A nanobody against a DUF669 domain-containing protein

The target is a DUF669 domain-containing protein from Oscillospiraceae, and the sequence used here may cover just one domain of it. The site combines a stretch of strand surface with part of a helix and a nearby charged loop.

Target sequence: MRQYSDVKAAPNKAREIIPAGGYVAKVNAAVVETTDYGDRLIIYFDVIEGDYRGFFQKDYSEQNREDKKWRGIYRMYLPKDDGSEKDSWSKRTLGNVIWSFEASNNGYHWDWNESVLKDKLIGVLFRNKEWEYNGQTGWTTECCAVTDIESIRANKYRTPKDKPLSNKTPAGLTDLSNEDDKDLPWVMN

Starting nanobody (VHH) sequence: QVQLQESGGGLVQAGGSLRLSCAASGRSFSGLSMGWFRQAPGKEREFVTAIDAFDDSTNYADSVKGRFTISRDNAKNTAYLQMNSLKPEDTAVYYCAGRRGGYITSPEYYDYWGQGTQVTVSS

Residues are numbered sequentially along each chain, without an antibody numbering scheme. All structures and outcomes here are computed, so a design that scores above another has a better predicted interface, with no measured affinity behind the comparison.

In the starting model, R27 of the binder's CDR1 forms a salt bridge with target D39. In CDR2, D52, F54 and D55 gather around target Y60. In CDR3, R99 pairs with target D67, while I104 and T105 meet target E66. Each trial is compared with the parent, the best design up to that point.

The first trial, F54L in CDR2, scores far below the parent. Binder F54 lies against the target's aromatic residues Y44, Y60 and W70, and its backbone hydrogen-bonds to target N28. With leucine there, the nanobody cannot be placed reliably. Leucine is still hydrophobic, which suggests that this patch needs the broad, flat face of a ring. F54 stays.

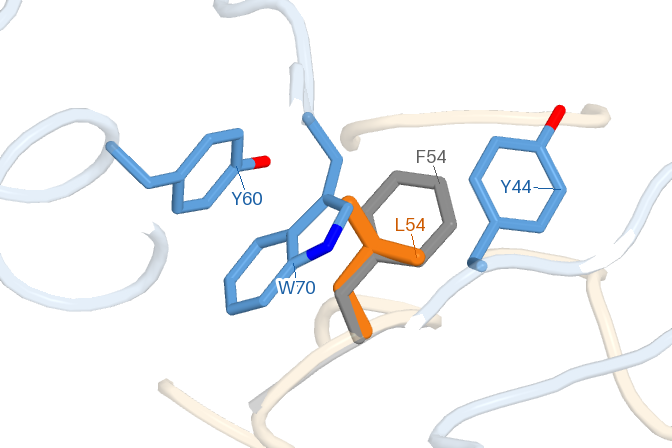
F54L near target Y44, Y60 and W70, with the variant laid onto the parent's pose, the old side chain gray, the new one orange and the target's residues blue. Throughout, dashed lines are the polar contacts of just the one model drawn; only those that persist from model to model count as bonds in the text.

Next comes S30A in CDR1, which scores far above the parent. The serine hydrogen-bonds to the backbone of target A30 and rests against target S115, whereas the alanine only grazes target A29 and V31. Elsewhere, binder D55 trades a hydrogen bond to target Q57 for a salt bridge with K68, and binder G102 and Y103 gain backbone-to-backbone hydrogen bonds with target K68 and D67, respectively. Releasing the serine's contacts may let the other loops settle more favorably. S30A is carried forward.

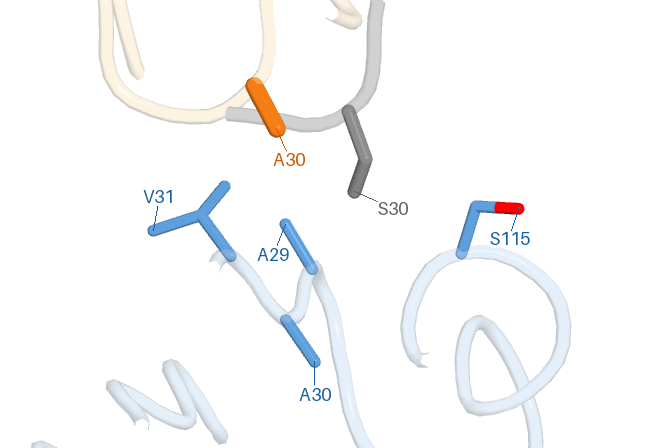
The binder's S30A change beside target A29, A30, V31 and S115.

With D52F in CDR2, the design scores far below its new parent. The aspartate both touches target Y60 and hydrogen-bonds to it. Phenylalanine reaches target Y60 and W70 but cannot make that bond, and the pose shifts. Binder F54 moves onto target N28 and A29, and binder R99 gains a hydrogen bond to the backbone of target K68. These gains apparently fail to offset the losses: binder F54 and D55 both leave Y60, and the D55 salt bridge breaks. The change is dropped.

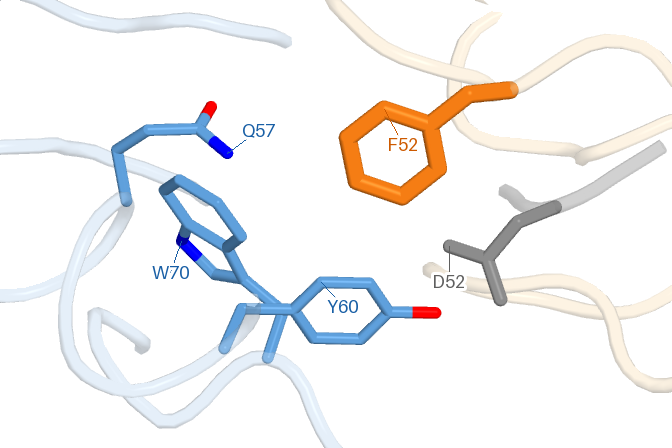
D52F with target Q57, Y60 and W70.

R27Y, in CDR1, scores below the parent. In the parent's model, binder R27 now lies along target V32 and hydrogen-bonds to its backbone. Tyrosine makes only glancing contact with target V31 and V32. The flexible arginine seems better able to bring a donor to this strand, and it is retained.

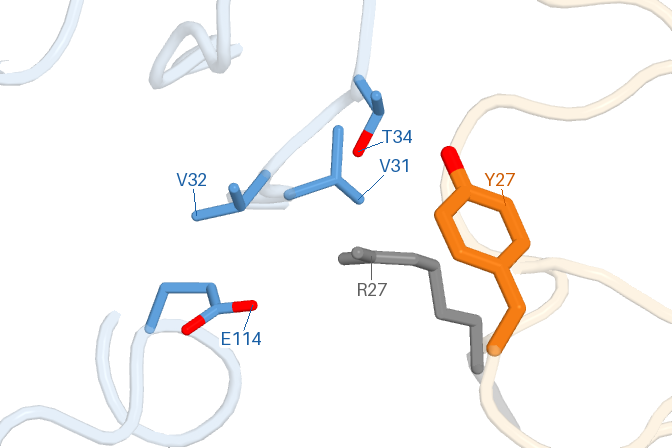
R27Y with target V31, V32, T34 and E114.

The CDR3 change R99K scores above the parent. Either side chain forms a salt bridge with target D67, so that pairing alone does not explain the difference. The neighboring binder residue R100, however, gains a salt bridge with target E33, perhaps because lysine's smaller charged group lets the loop adjust. The parent now carries S30A and R99K.

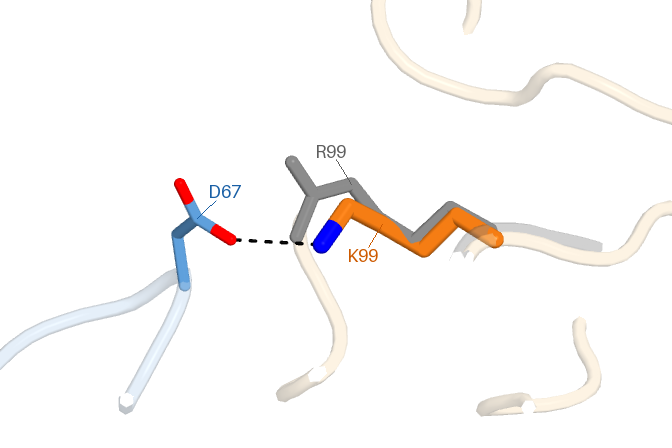
R99K beside target D67.

Tried on this parent, D52F scores far below it. The hydrogen bond from binder D52 to target Y60 is no longer possible, and this time no dependable pose emerges. The improvement in CDR3 evidently does not compensate, and D52 stays.

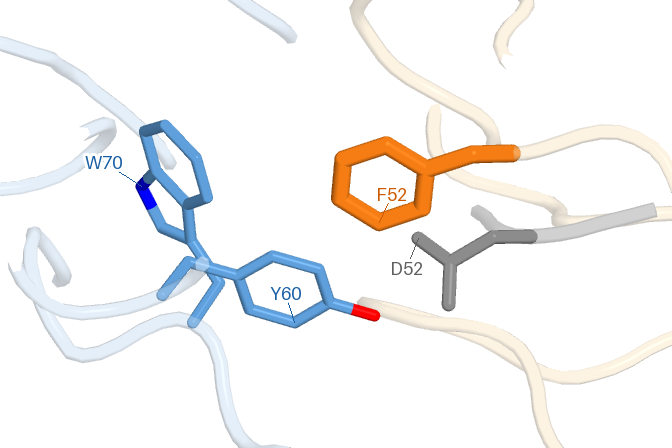
D52F with target Y60 and W70.

A30S, which restores the starting residue in CDR1, scores below the parent. Serine regains its contacts with target A30 and S115, and the earlier hydrogen bonds from binder F54 to target N28 and from binder D55 to target Q57 return. In exchange, target K68 loses its bonds to binder D55 and G102, and binder R27 no longer rests on target V32. The reversal supports the idea that a reasonable local hydrogen bond can hold the wider interface in a poorer arrangement. Alanine is kept.

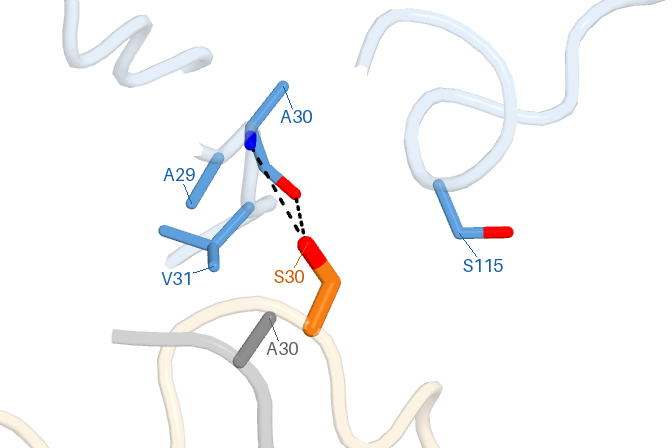
The binder's A30S change beside target A29, A30, V31 and S115.

In the next trial, D52E scores far below the parent and is set aside. Glutamate keeps the negative charge and, like aspartate, touches target Y60 and hydrogen-bonds to it. The contacts do not explain the drop, though the extra methylene may be hard to fit into the spacing between CDR2 and the helix.

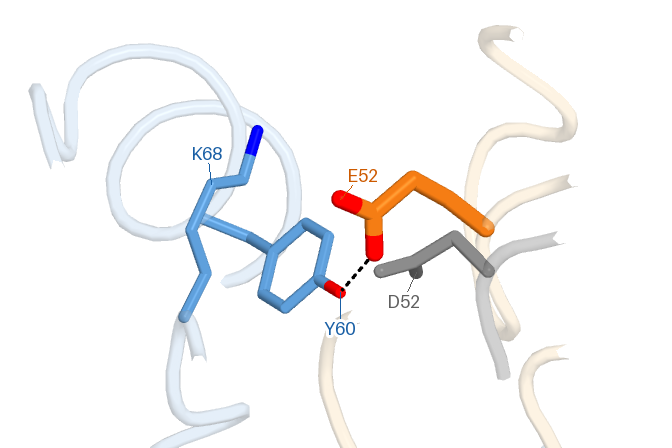
D52E with target Y60 and K68.

Placing tryptophan at the same position, D52W, gives a design that scores far below the parent. A bulky indole replaces the small carboxylate that bonds to target Y60, and the model finds no convincing placement. As with phenylalanine, a ring seems ill suited to this position despite the aromatic target residues nearby. The parent is unchanged.

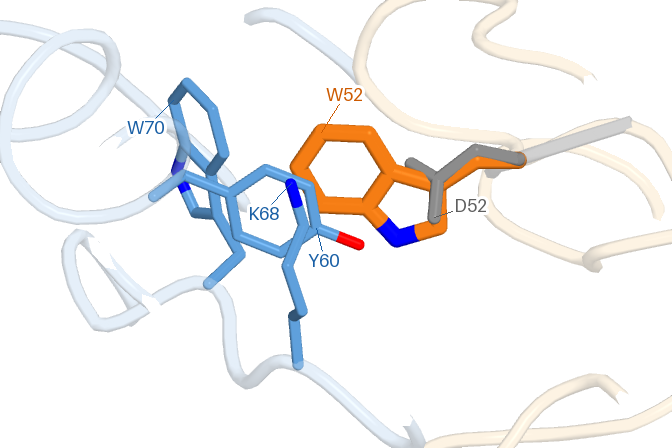
D52W laid onto the parent's pose, with target Y60, K68 and W70.

Further along CDR2, D55G scores far below the parent. Binder D55 leans on target Y60 and pairs with target K68. Glycine holds no lasting contact, and the nanobody adopts a different pose. Losing a side chain that links the target's helix and loop is a likely cause, although added backbone flexibility could contribute. D55 is retained.

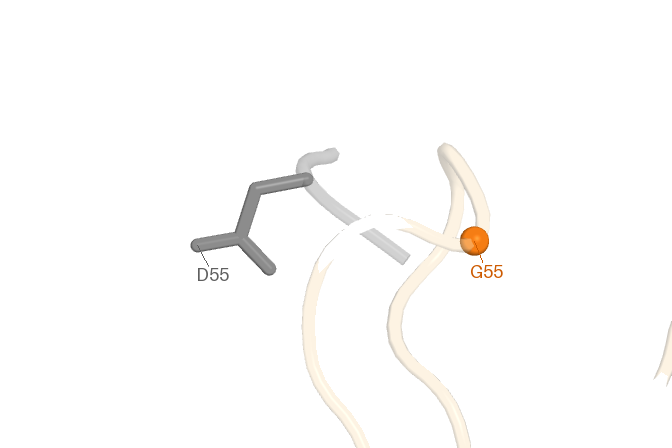
D55G with the parent laid onto the variant's pose and no target residue near enough to be drawn.

R100L and Y109K, made together in CDR3, score above the parent. Binder R100 gives up its salt bridge with target E33, and the leucine instead settles against target V31 and E33. Binder I104 also gains contact with target D67. Position 109 has no persistent contact as either tyrosine or lysine. Leucine plausibly suits the valine and the aliphatic part of the glutamate, but neither change is tested alone, so the credit belongs to the pair. Both are carried forward.

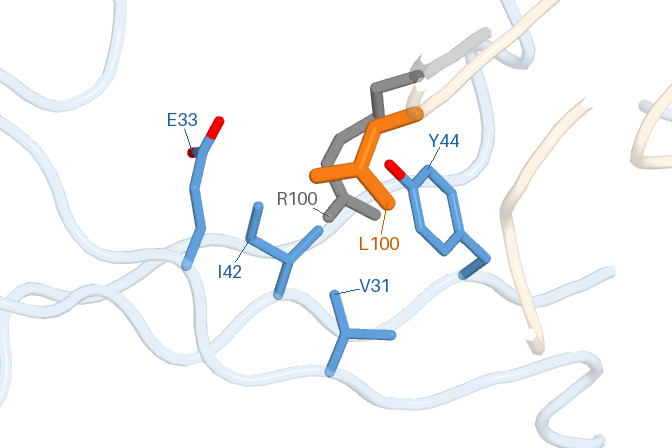
R100L with target V31, E33, I42 and Y44.

The combination of D52F and K99R scores far below this parent. Binder F52 meets target Y60 and W70 without the aspartate's hydrogen bond, and the pose shifts. Binder F54 leaves Y60 and touches target N28, while binder D55 loses both Y60 and K68. The restored R99 keeps the salt bridge with target D67 but sits near the like charge of target K69. Either change could contribute, and neither is kept.

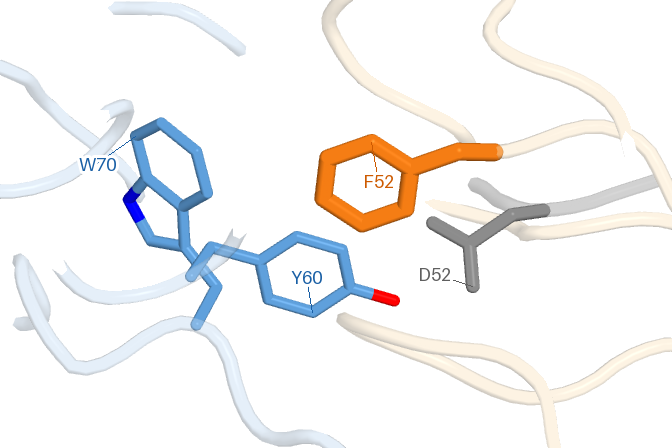
D52F, from the trial that pairs it with K99R, beside target Y60 and W70.

D52F alone, on the same parent, also scores far below it. The aspartate's bond to target Y60 is removed, and the pose becomes uncertain. This change is therefore enough to cause a large drop without K99R, and it is discarded.

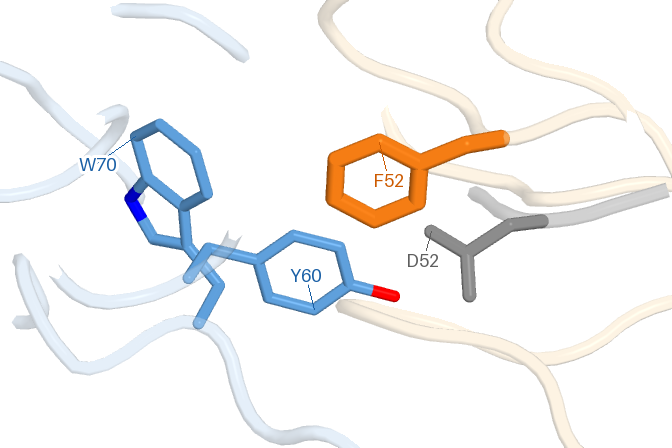
D52F as a single change, with target Y60 and W70.

The amide substitution D52N scores far below the parent. Asparagine is close to aspartate in size and still hydrogen-bonds to target Y60, but it lacks the charge and no longer sits snugly against that residue. Taken with the glutamate and aromatic variants, this suggests that the position needs both short reach and a carboxylate. D52 remains.

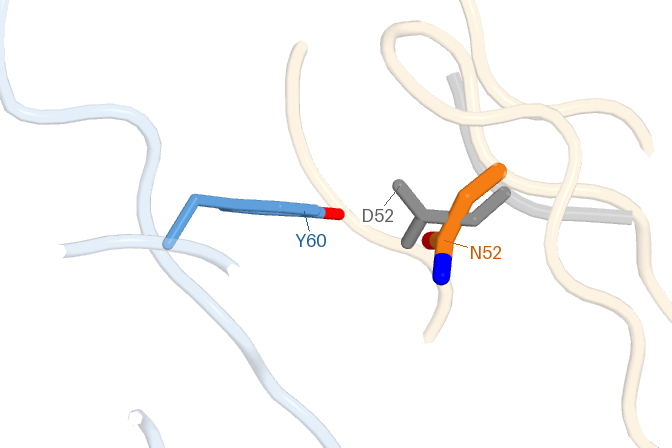
D52N beside target Y60.

Back in CDR1, A30W scores far below the parent. Where alanine brushes target A29 and V31, tryptophan spreads across target N28, A29, Y44 and W70, and binder R27 gains contact with V31. In CDR3, however, L100 loses target E33 and I104 loses target D67. Like serine, tryptophan appears to gain local contacts at the expense of others, so alanine is kept.

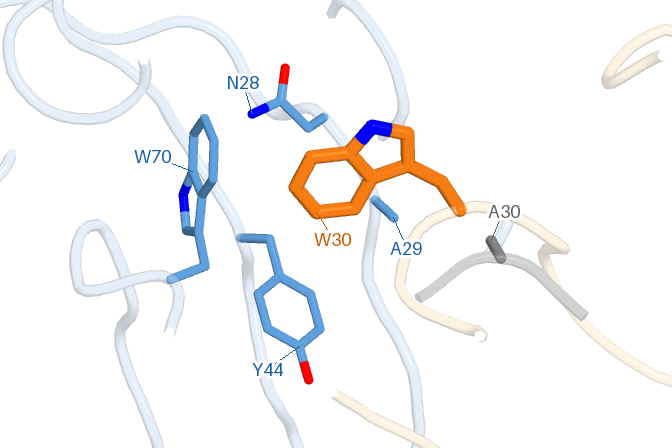
The binder's A30W change with target N28, A29, Y44 and W70.

A trial joining G31D in CDR1 with F54T in CDR2 scores far below the parent. In the parent, G31 lightly touches target A29 and F54 covers target Y44, Y60 and W70, but the variant has no trustworthy pose to compare. Losing the ring fits the F54L result, yet a charged side chain beside target A29 could also be costly. The effects cannot be separated, and both changes are dropped.

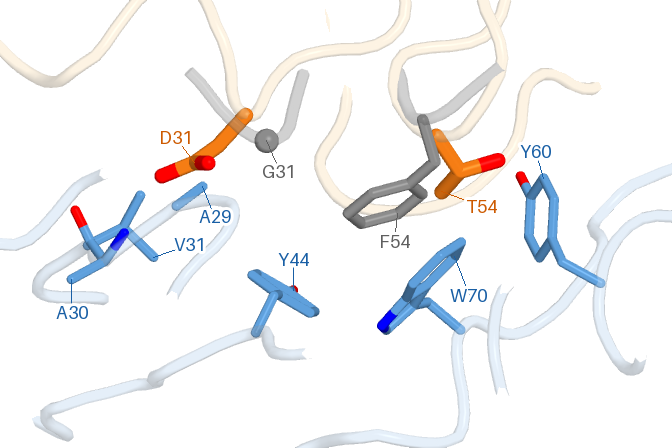
G31D and F54T laid onto the parent's pose, with target A29, A30, V31, Y44, Y60 and W70.

The best design overall carries S30A, R99K, R100L and Y109K. It scores far above the starting nanobody, and its interface is predicted with confidence.

Final sequence: QVQLQESGGGLVQAGGSLRLSCAASGRSFAGLSMGWFRQAPGKEREFVTAIDAFDDSTNYADSVKGRFTISRDNAKNTAYLQMNSLKPEDTAVYYCAGKLGGYITSPEKYDYWGQGTQVTVSS

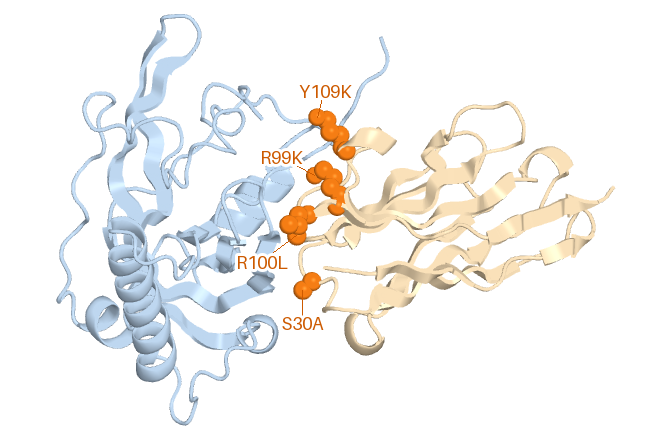
The whole final complex, with the target pale blue, the binder pale orange and the side chains that differ from the start as orange spheres.

Against this target, the predictions favor a CDR2 closely fitted around target Y60. That means aspartate at binder position 52 to hydrogen-bond to it, phenylalanine at 54 to cover target Y44, Y60 and W70, and aspartate at 55 to pair with target K68. In CDR3 they favor lysine over arginine at 99, opposite target D67, and leucine at 100 against target V31 and E33, though the leucine is tested only together with K109. Binder residues 102 to 105 hold the target loop from E66 to K68, largely through backbone hydrogen bonds, so their conformation is probably worth preserving.

In CDR1, the predictions prefer arginine to tyrosine at 27 and a small, nonpolar alanine at 30. They disfavor a hydroxyl or a bulky ring at 30, a longer, neutral or aromatic replacement at 52, and removal of the ring at 54 or the side chain at 55.